# Tuning a minibinder against secondary thiamine-phosphate synthase enzyme

This site on secondary thiamine-phosphate synthase enzyme mixes charged side chains, polar backbone and scattered hydrophobic groups across loops, strands and helices. A binder has to cover the greasy parts while compensating the polar groups it takes away from water.

Target sequence: MLTQIEFSLSQRNRGFHLITNEIERNLPSLPEAGILHLFIKHTSAALTLNENADPDVQSDMSKIFDQLVKEREPYYDHTLEGSDDMPAHAKSTIAGVSLSVPITRGRLNLGIWQGIYLCEFRNRGGNRQIVATIIS

Starting 63-residue minibinder: MEIRFKSEAAYRANFKKLPRTAFRFQNEDGVYTAKREDEATAEQLYAELEAVGVTDRSIYEIV

This is the structural model for those sequences.
């Protein structure tokens, strides 16, 4: 069985954001067992799994990525879309644009510490588009 | 049932007092919760919070 839906995430500011609940609210009923595949249809945002408990992980991840890929480096040729754009492309490639999450007993089988993150790398990224595919 | 902290400050001050292997935590979109992996009654959650020193019931609710 294969089910696929597309939906738009609520807008978030630049940073790392837990979105587990928003993802779950957009999903249809989950099978007893299967795989959820999530894909973000953008070149300047990403999806990842990281800690769900300590809010400092969200803020620290944002700071870490801003140090990894700085704005306005002299070797950037892609400069006409704002100073945050070329770094966002690079950050998106580093963090990744898809996730697979096992489905067990009708629920996402995340570890007790894991949440689903939107990595918003643009200052004005808007509503990000997700494709969710459920394979059972 | 689950514990909902009424503010980010209350959550930050207290979430680490709860056993890390027994609770799933959440801090998404201004909602700050801790939910046991197994089913728990409100009475069990109140008792567990008291046991770890979270005695001010005004900073949380059981939902």
């Amino acid at each position: 069985m294969l089910t696929q839906i597309e939906f738009s995430l609520s807008q978030r500011n630049r940073g790392f954001h837990l979105i587990t609940n928003e993802i779950e609210r957009n999903l249809p009923s989950l099978p007893e067992a299967g795989i959820l595949h999530l894909f973000i249809k953008h070149t300047s945002a990403a999806l990842t799994l990281n800690e769900n408990a300590d809010p400092d992980v969200q803020s620290d991840m944002s700071k870490i990525f801003d140090q990894l890929v700085k704005e306005r480096e002299p070797y950037y040729d892609h400069t006409l879309e704002g100073s945050d754009d070329m770094p966002a492309h690079a950050k998106s490639t580093i963090a990744g644009v898809s996730l697979s999450v096992p489905i067990t007993r009708g629920r996402l089988n995340l570890g007790i510490w894991q949440g689903i993150y939107l990595c918003e790398f643009r200052n004005r990224g808007g509503n990000r588009q997700i494709v969710a595919t459920i394979i059972s | 049932m689950e514990i909902r902290f009424k503010s980010e400050a209350a959550y930050r001050a207290n979430f680490k007092k709860l056993p890390r292997t027994a609770f799933r935590f959440q801090n998404e979109d201004g909602v700050y919760t801790a939910k046991r992996e197994d089913e728990a009654t409100a009475e069990q959650l109140y008792a567990e919070l008291e046991a770890v020193g979270v005695t001010d019931r005004s900073i949380y609710e059981i939902v």

All structures and outcomes here are predictions rather than measurements, and real binding may differ. Each mutant is made from, and compared with, the incumbent, meaning the best design so far. Residues belong to the binder unless marked as the target's.

## 1. R20A/R24A

The R20A/R24A mutant is predicted to bind more weakly than the starting design. On strand 2, R24 hydrogen-bonds to the backbone of target L110, G111 and Q114 and rests against target I112. Alanine loses those bonds and only grazes that isoleucine. Loop position 20 still contacts target W113, so R24A is the likelier cause.

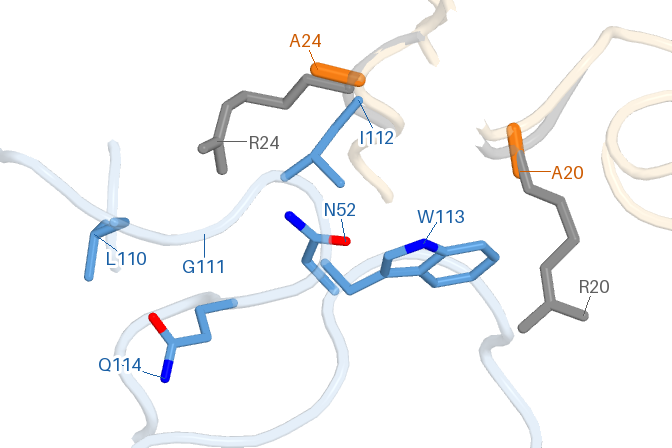
R20A and R24A near target L110, G111, I112, W113 and Q114, with old side chains gray, new ones orange and target residues blue. Each close-up shows one of several predicted models, with close polar atoms joined by dashes; only those that persist from model to model count as bonds in the text.

## 2. Y11R/E28D

Due to Y11R/E28D, the modelled interaction is severely undermined. Y11, on helix 1, hydrogen-bonds to the backbone of target A53 and lies against target A53 and P55. Loop residue E28 bonds to the backbone of target T20, N21 and E22 while contacting target L18, I19 and N21. The mutant cannot be placed reliably, so the swaps' effects cannot be separated.

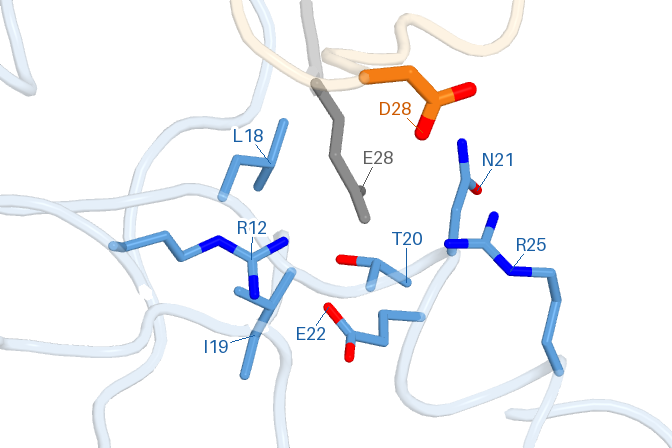
E28D beside target L18, I19, T20, N21 and E22.

## 3. F23L

The F23L variant's predicted affinity rises above the incumbent's, and the swap is kept. Either side chain at this loop position only brushes target I112, so direct contact does not explain the gain.

Elsewhere, F25 settles against target N52, Q26 adds a backbone hydrogen bond with target N21, and E28 forms a salt bridge with target R12. K16 loses its bridge to target D54, and N27 its bond to target Q58. The smaller leucine may let the neighbouring strand sit differently.

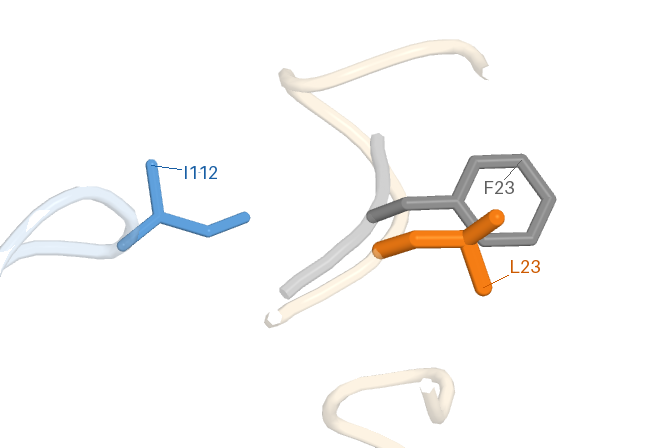
F23L next to target I112.

## 4. R20M/Q26S

Here R20M/Q26S raises predicted binding, and both swaps carry forward. R20 lies against target W113, whereas M20 only skims target A53, I112 and W113. S26 gives up the glutamine's hydrogen bonds with target N21 for glancing contacts.

N27 regains its bond to target Q58 but loses those to the backbone of target N52 and A53, and F25 loses its packing against target N52. These changes are mostly losses and leave the improvement unexplained.

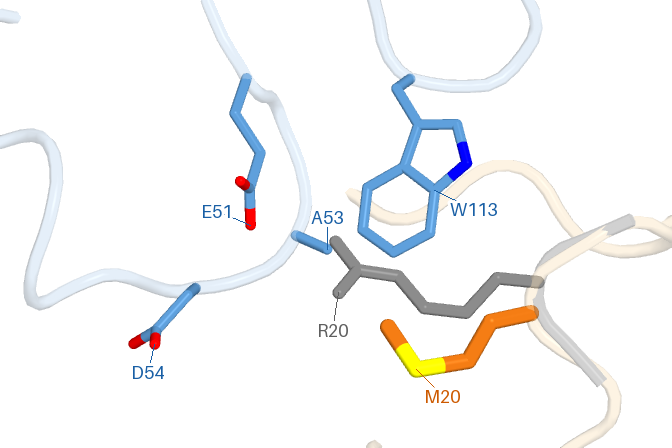
R20M near target A53, D54 and W113.

## 5. N27H/V54I

With N27H/V54I, the modelled complex seems more tightly bound, and this mutant becomes the incumbent. Loop residue 27 trades a hydrogen bond to target Q58 for packing against target L18, P55 and Q58, a surface that a flat imidazole ring plausibly covers better than a small amide. Position 54 makes no lasting target contact in either form, although an effect through the binder's fold cannot be excluded.

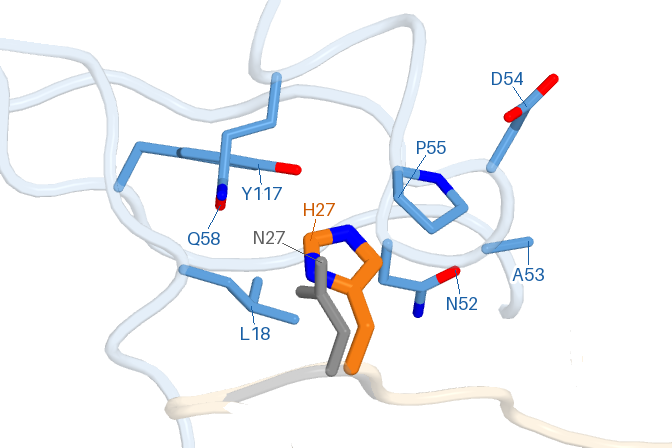
N27H among target L18, P55, Q58 and Y117.

## 6. Y11L/R12K

Y11L/R12K is predicted to underperform the incumbent by a wide margin. On helix 1, K12 preserves the arginine's contact with target P55 and salt bridge to target D56. L11 also reaches that proline, but has no hydroxyl to bond with the backbone of target A53. A backbone hydrogen bond that the incumbent makes between M20 and target W113 disappears too. The contacts point toward Y11L without isolating it.

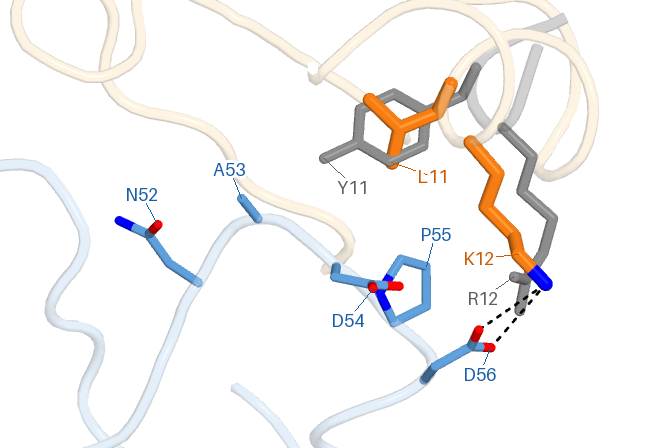
Y11L and R12K facing target A53, P55 and D56.

## 7. E28I/E37R

The E28I/E37R mutant is expected to bind far more weakly than the incumbent. Isoleucine has no polar group to replace E28's hydrogen bonds. E37R reverses the charge of a loop residue that contacts target I112 and shares a backbone hydrogen bond with target R107. Either could hurt, and no dependable bound structure emerges to tell them apart.

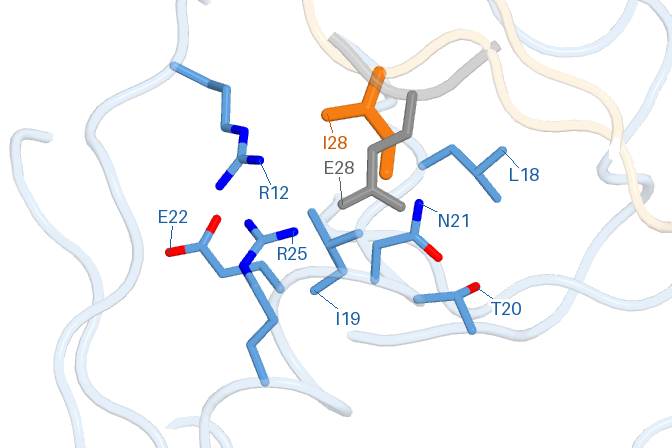
E28I near target T20, N21 and E22.

## 8. Y11W

Due to Y11W, the predicted interaction is undermined. Tryptophan retains both the hydrogen bond to target A53 and the packing against target P55. F25 and H27 gain contacts, but M20 loses its bond with target W113, and E28 comes close to the like-charged target E22. Perhaps the larger ring supplies suitable chemistry at the cost of shifting the binder.

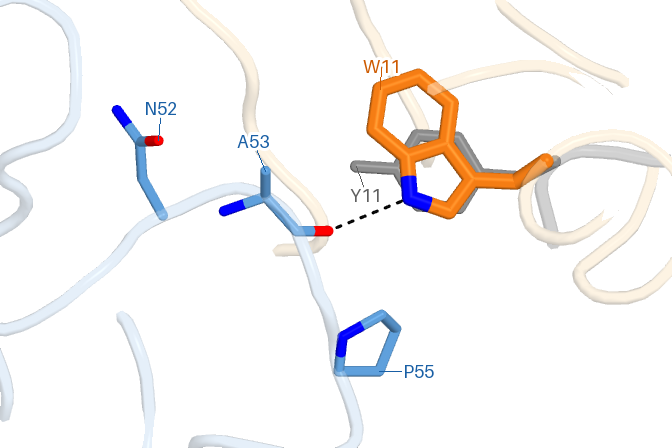
Y11W beside target N52, A53 and P55.

## 9. R12V/E28D

The R12V/E28D variant's computed affinity sinks far below the incumbent's. Valine loses the salt bridge to target D56 and most of the contact with target P55. D28 pairs with target R12 and still bonds to the backbone of target N21 and E22, but misses target T20, plausibly because aspartate is a methylene shorter. A new bond from S26 to target N21 does not make up the difference.

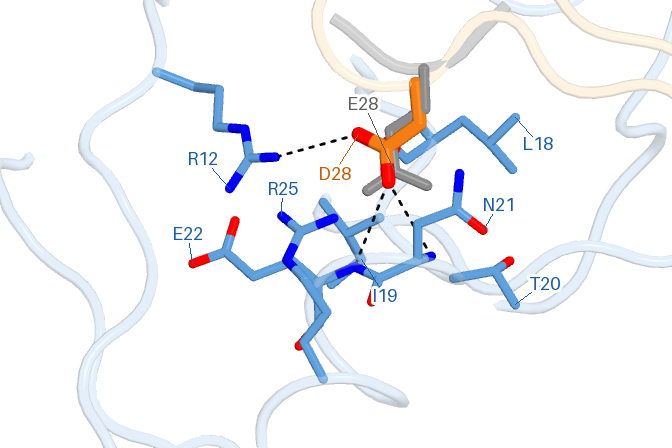
E28D with target R12, T20, N21 and E22.

## 10. F15I/R24E

Here F15I/R24E sharply lowers predicted binding. F15, on helix 1, covers target A53 and D54, while isoleucine scarcely reaches the alanine. E24 still leans on target I112 but loses the bonds to the backbone of target L110, G111 and Q114. Arginine presumably donates to carbonyl oxygens there, which a carboxylate cannot do. Both swaps may contribute.

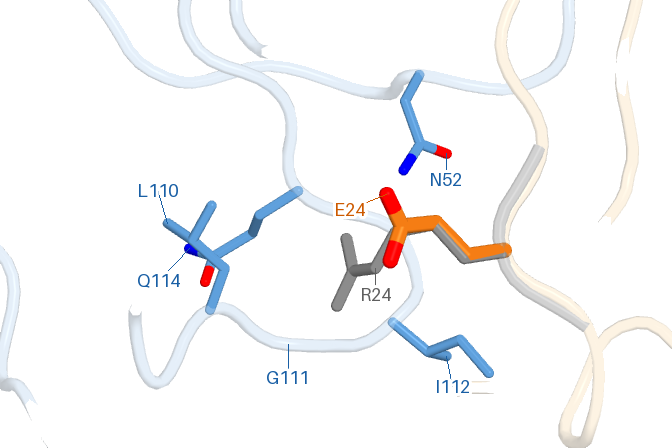
R24E against target L110, G111, I112 and Q114.

## 11. E28L

With E28L, the modelled complex seems much more loosely bound, and the binder finds no convincing placement. This single swap shows that position 28 matters by itself. Leucine could in principle pack against target L18 and I19, but its side chain cannot hydrogen-bond, which suggests that glutamate's polar tip is what counts.

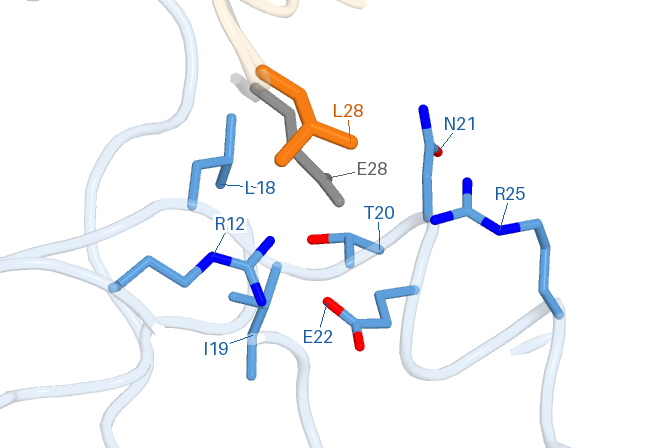
E28L near target L18, I19, T20, N21 and E22.

## 12. E28N

E28N falls far short of the incumbent in predicted binding. Asparagine keeps the bonds to the backbone of target T20 and N21, but loses the bond to target E22 and the packing against target I19. A restored salt bridge from K16 to target D54 does not compensate.

Target T20 to E22 begin a helix, where free backbone NH groups generally favor a negative partner. Glutamate probably caps this helix end with a charge and reach that asparagine lacks.

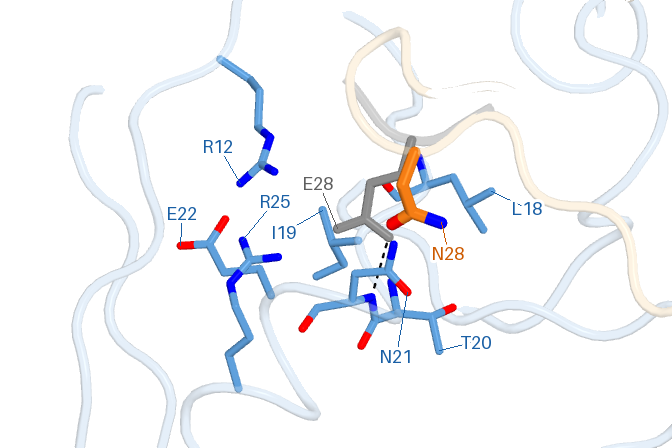
E28N beside target I19, T20, N21 and E22.

## 13. R24S/H27V

The R24S/H27V mutant is predicted to bind much more weakly than the incumbent. Serine finds hydrogen bonds to target N52 and the backbone of target I112, but appears too short to reach the arginine's backbone partners. V27 keeps target P55 while losing target L18 and Q58, so the cost may be shared.

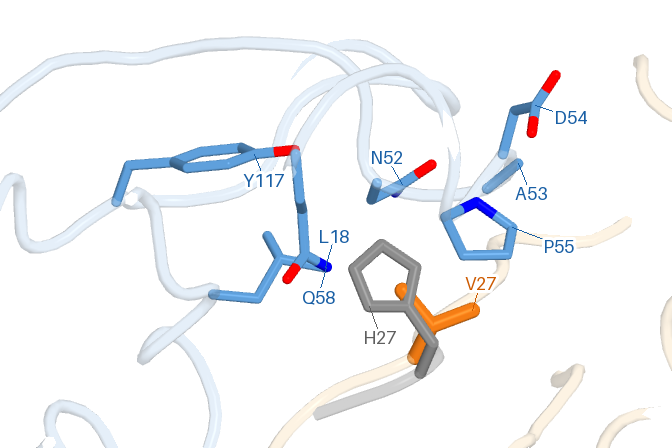
H27V among target L18, P55 and Q58.

## 14. R12W/S26W

Due to R12W/S26W, the computed interaction is badly weakened, with no trustworthy binding geometry. W12 cannot form the arginine's salt bridge to target D56. W26 puts a large ring where serine lightly touches target L18, N21 and N52. Lost charge and crowding are both plausible causes.

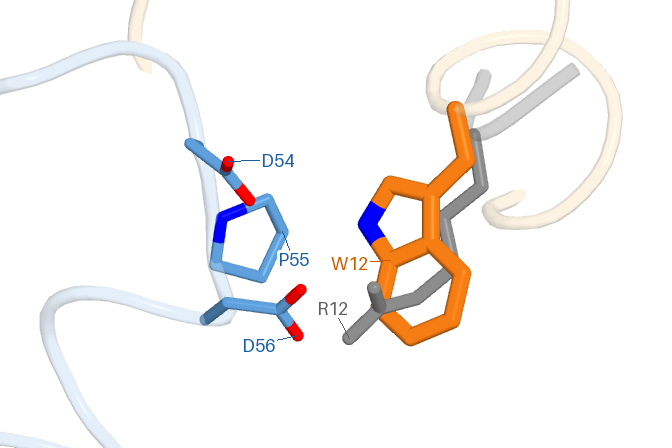
R12W near target D54, P55 and D56.

## 15. Y11V

The Y11V variant's expected affinity drops far below the incumbent's. Valine holds neither the backbone of target A53 nor the ring of target P55. Binder R12 also slips off that proline, and M20 loses its bond with target W113. Given the milder loss with tryptophan, position 11 seems to need a long aromatic side chain carrying a hydrogen-bond donor.

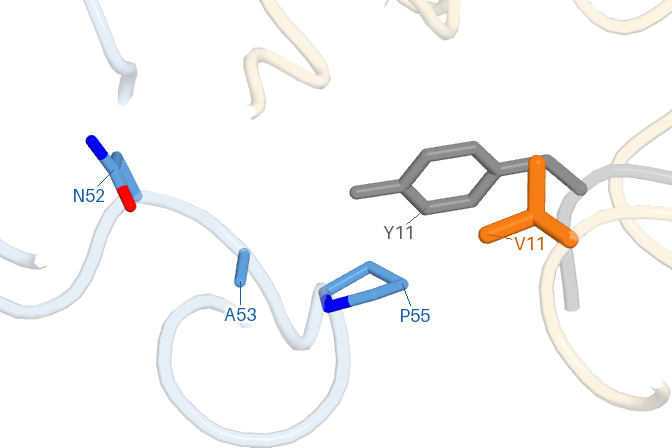
Y11V facing target N52, A53 and P55.

## 16. F15L/L23I

Here F15L/L23I lowers predicted binding. L15 stays on target A53 but loses target D54, while I23 remains at the fringe of target I112. Binder R12 gains a salt bridge to target D54, and M20's bond with target W113 goes. Reduced coverage at position 15 is a reasonable explanation, though the branched I23 could also alter its loop.

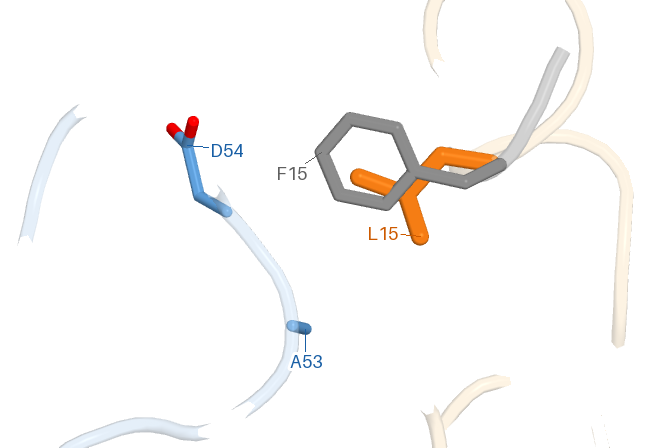
F15L beside target A53 and D54.

## 17. S26F/E28W

With S26F/E28W, the modelled complex seems far looser, and its arrangement is too uncertain to assign contacts. Tryptophan removes the carboxylate that meets the target's helix end, and phenylalanine adds bulk nearby. The single swaps at position 28 suggest that losing glutamate could suffice, so this says little about S26F.

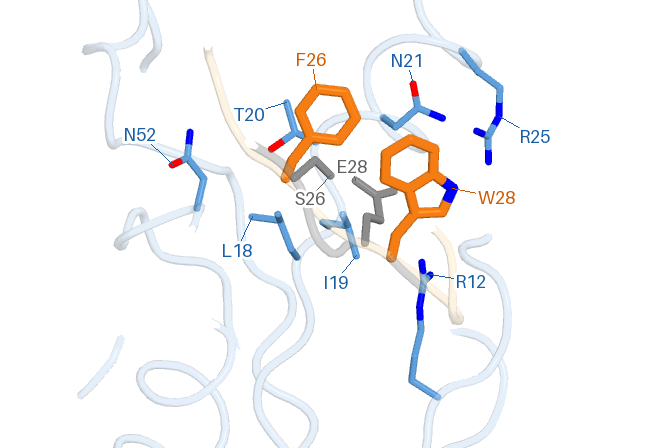
S26F and E28W near target L18, T20, N21 and N52.

## 18. F15L/H27T

F15L/H27T is computed to underperform the incumbent. L15 again contacts target A53 without target D54. T27 hydrogen-bonds to target Q58, much as the original asparagine does, but gives up histidine's broader packing. Y11 also shifts its packing from target P55 to target A53. The result is consistent with a preference for rings at both swapped positions, though it isolates neither.

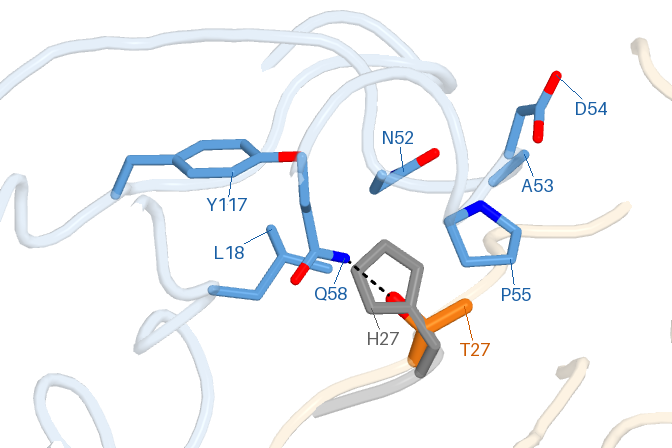
H27T with target L18, P55 and Q58.

## 19. R24V/E28D

The R24V/E28D mutant is predicted to bind far more weakly than the incumbent. V24 keeps only the contact with target I112. D28 touches target L18 and forms a salt bridge with target R12, but makes none of glutamate's bonds to the target backbone. Packing and charge pairing apparently cannot replace the lost hydrogen bonds.

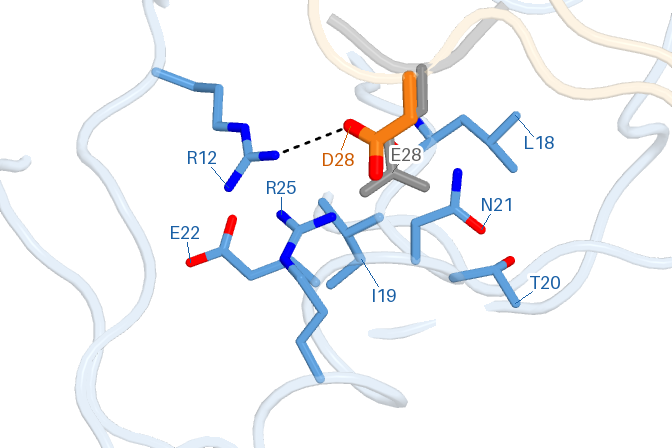
E28D near target R12, L18, T20, N21 and E22.

## What the target wants from a binder

The best design is mutant 5, carrying R20M/F23L/Q26S/N27H/V54I. It is predicted to bind far better than the starting design, with a confidently modelled interface.

Final sequence: MEIRFKSEAAYRANFKKLPMTALRFSHEDGVYTAKREDEATAEQLYAELEAVGITDRSIYEIV

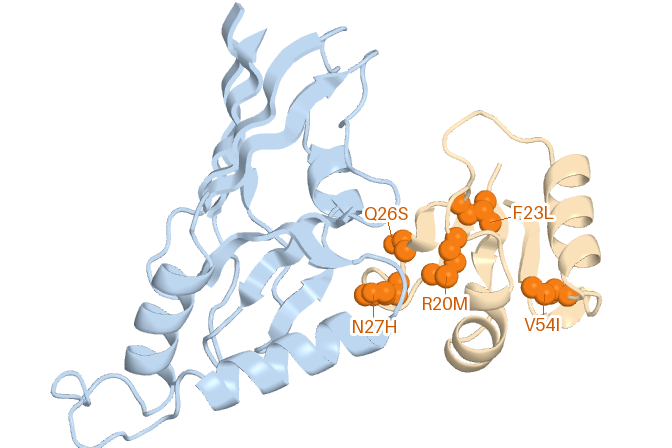
The final complex, with the target pale blue, the binder pale orange and side chains that differ from the start as orange spheres.

Above all, the predictions favor side chains that satisfy the target's exposed backbone. Glutamate at 28 meets the helix start at target T20 to E22, arginine at 24 reaches target L110, G111 and Q114, and tyrosine at 11 bonds to target A53 while covering target P55. Single swaps support positions 11 and 28, whereas the case for 24 rests on consistent losses in double mutants.

Around these anchors, paired swaps suggest a preference for phenylalanine at 15 over target A53 and D54, histidine at 27 against target L18, P55 and Q58, and a positive residue at 12 opposite target D56. Leucine is favored over phenylalanine at 23, apparently indirectly. M20 and S26 are supported only as a pair, and I54 only alongside H27.

The predictions argue against shortening or neutralizing E28, replacing R24 with a short or acidic residue, and putting an aliphatic residue or, less severely, tryptophan at 11. Large aromatics at 26 are also suspect, although they are never tested alone.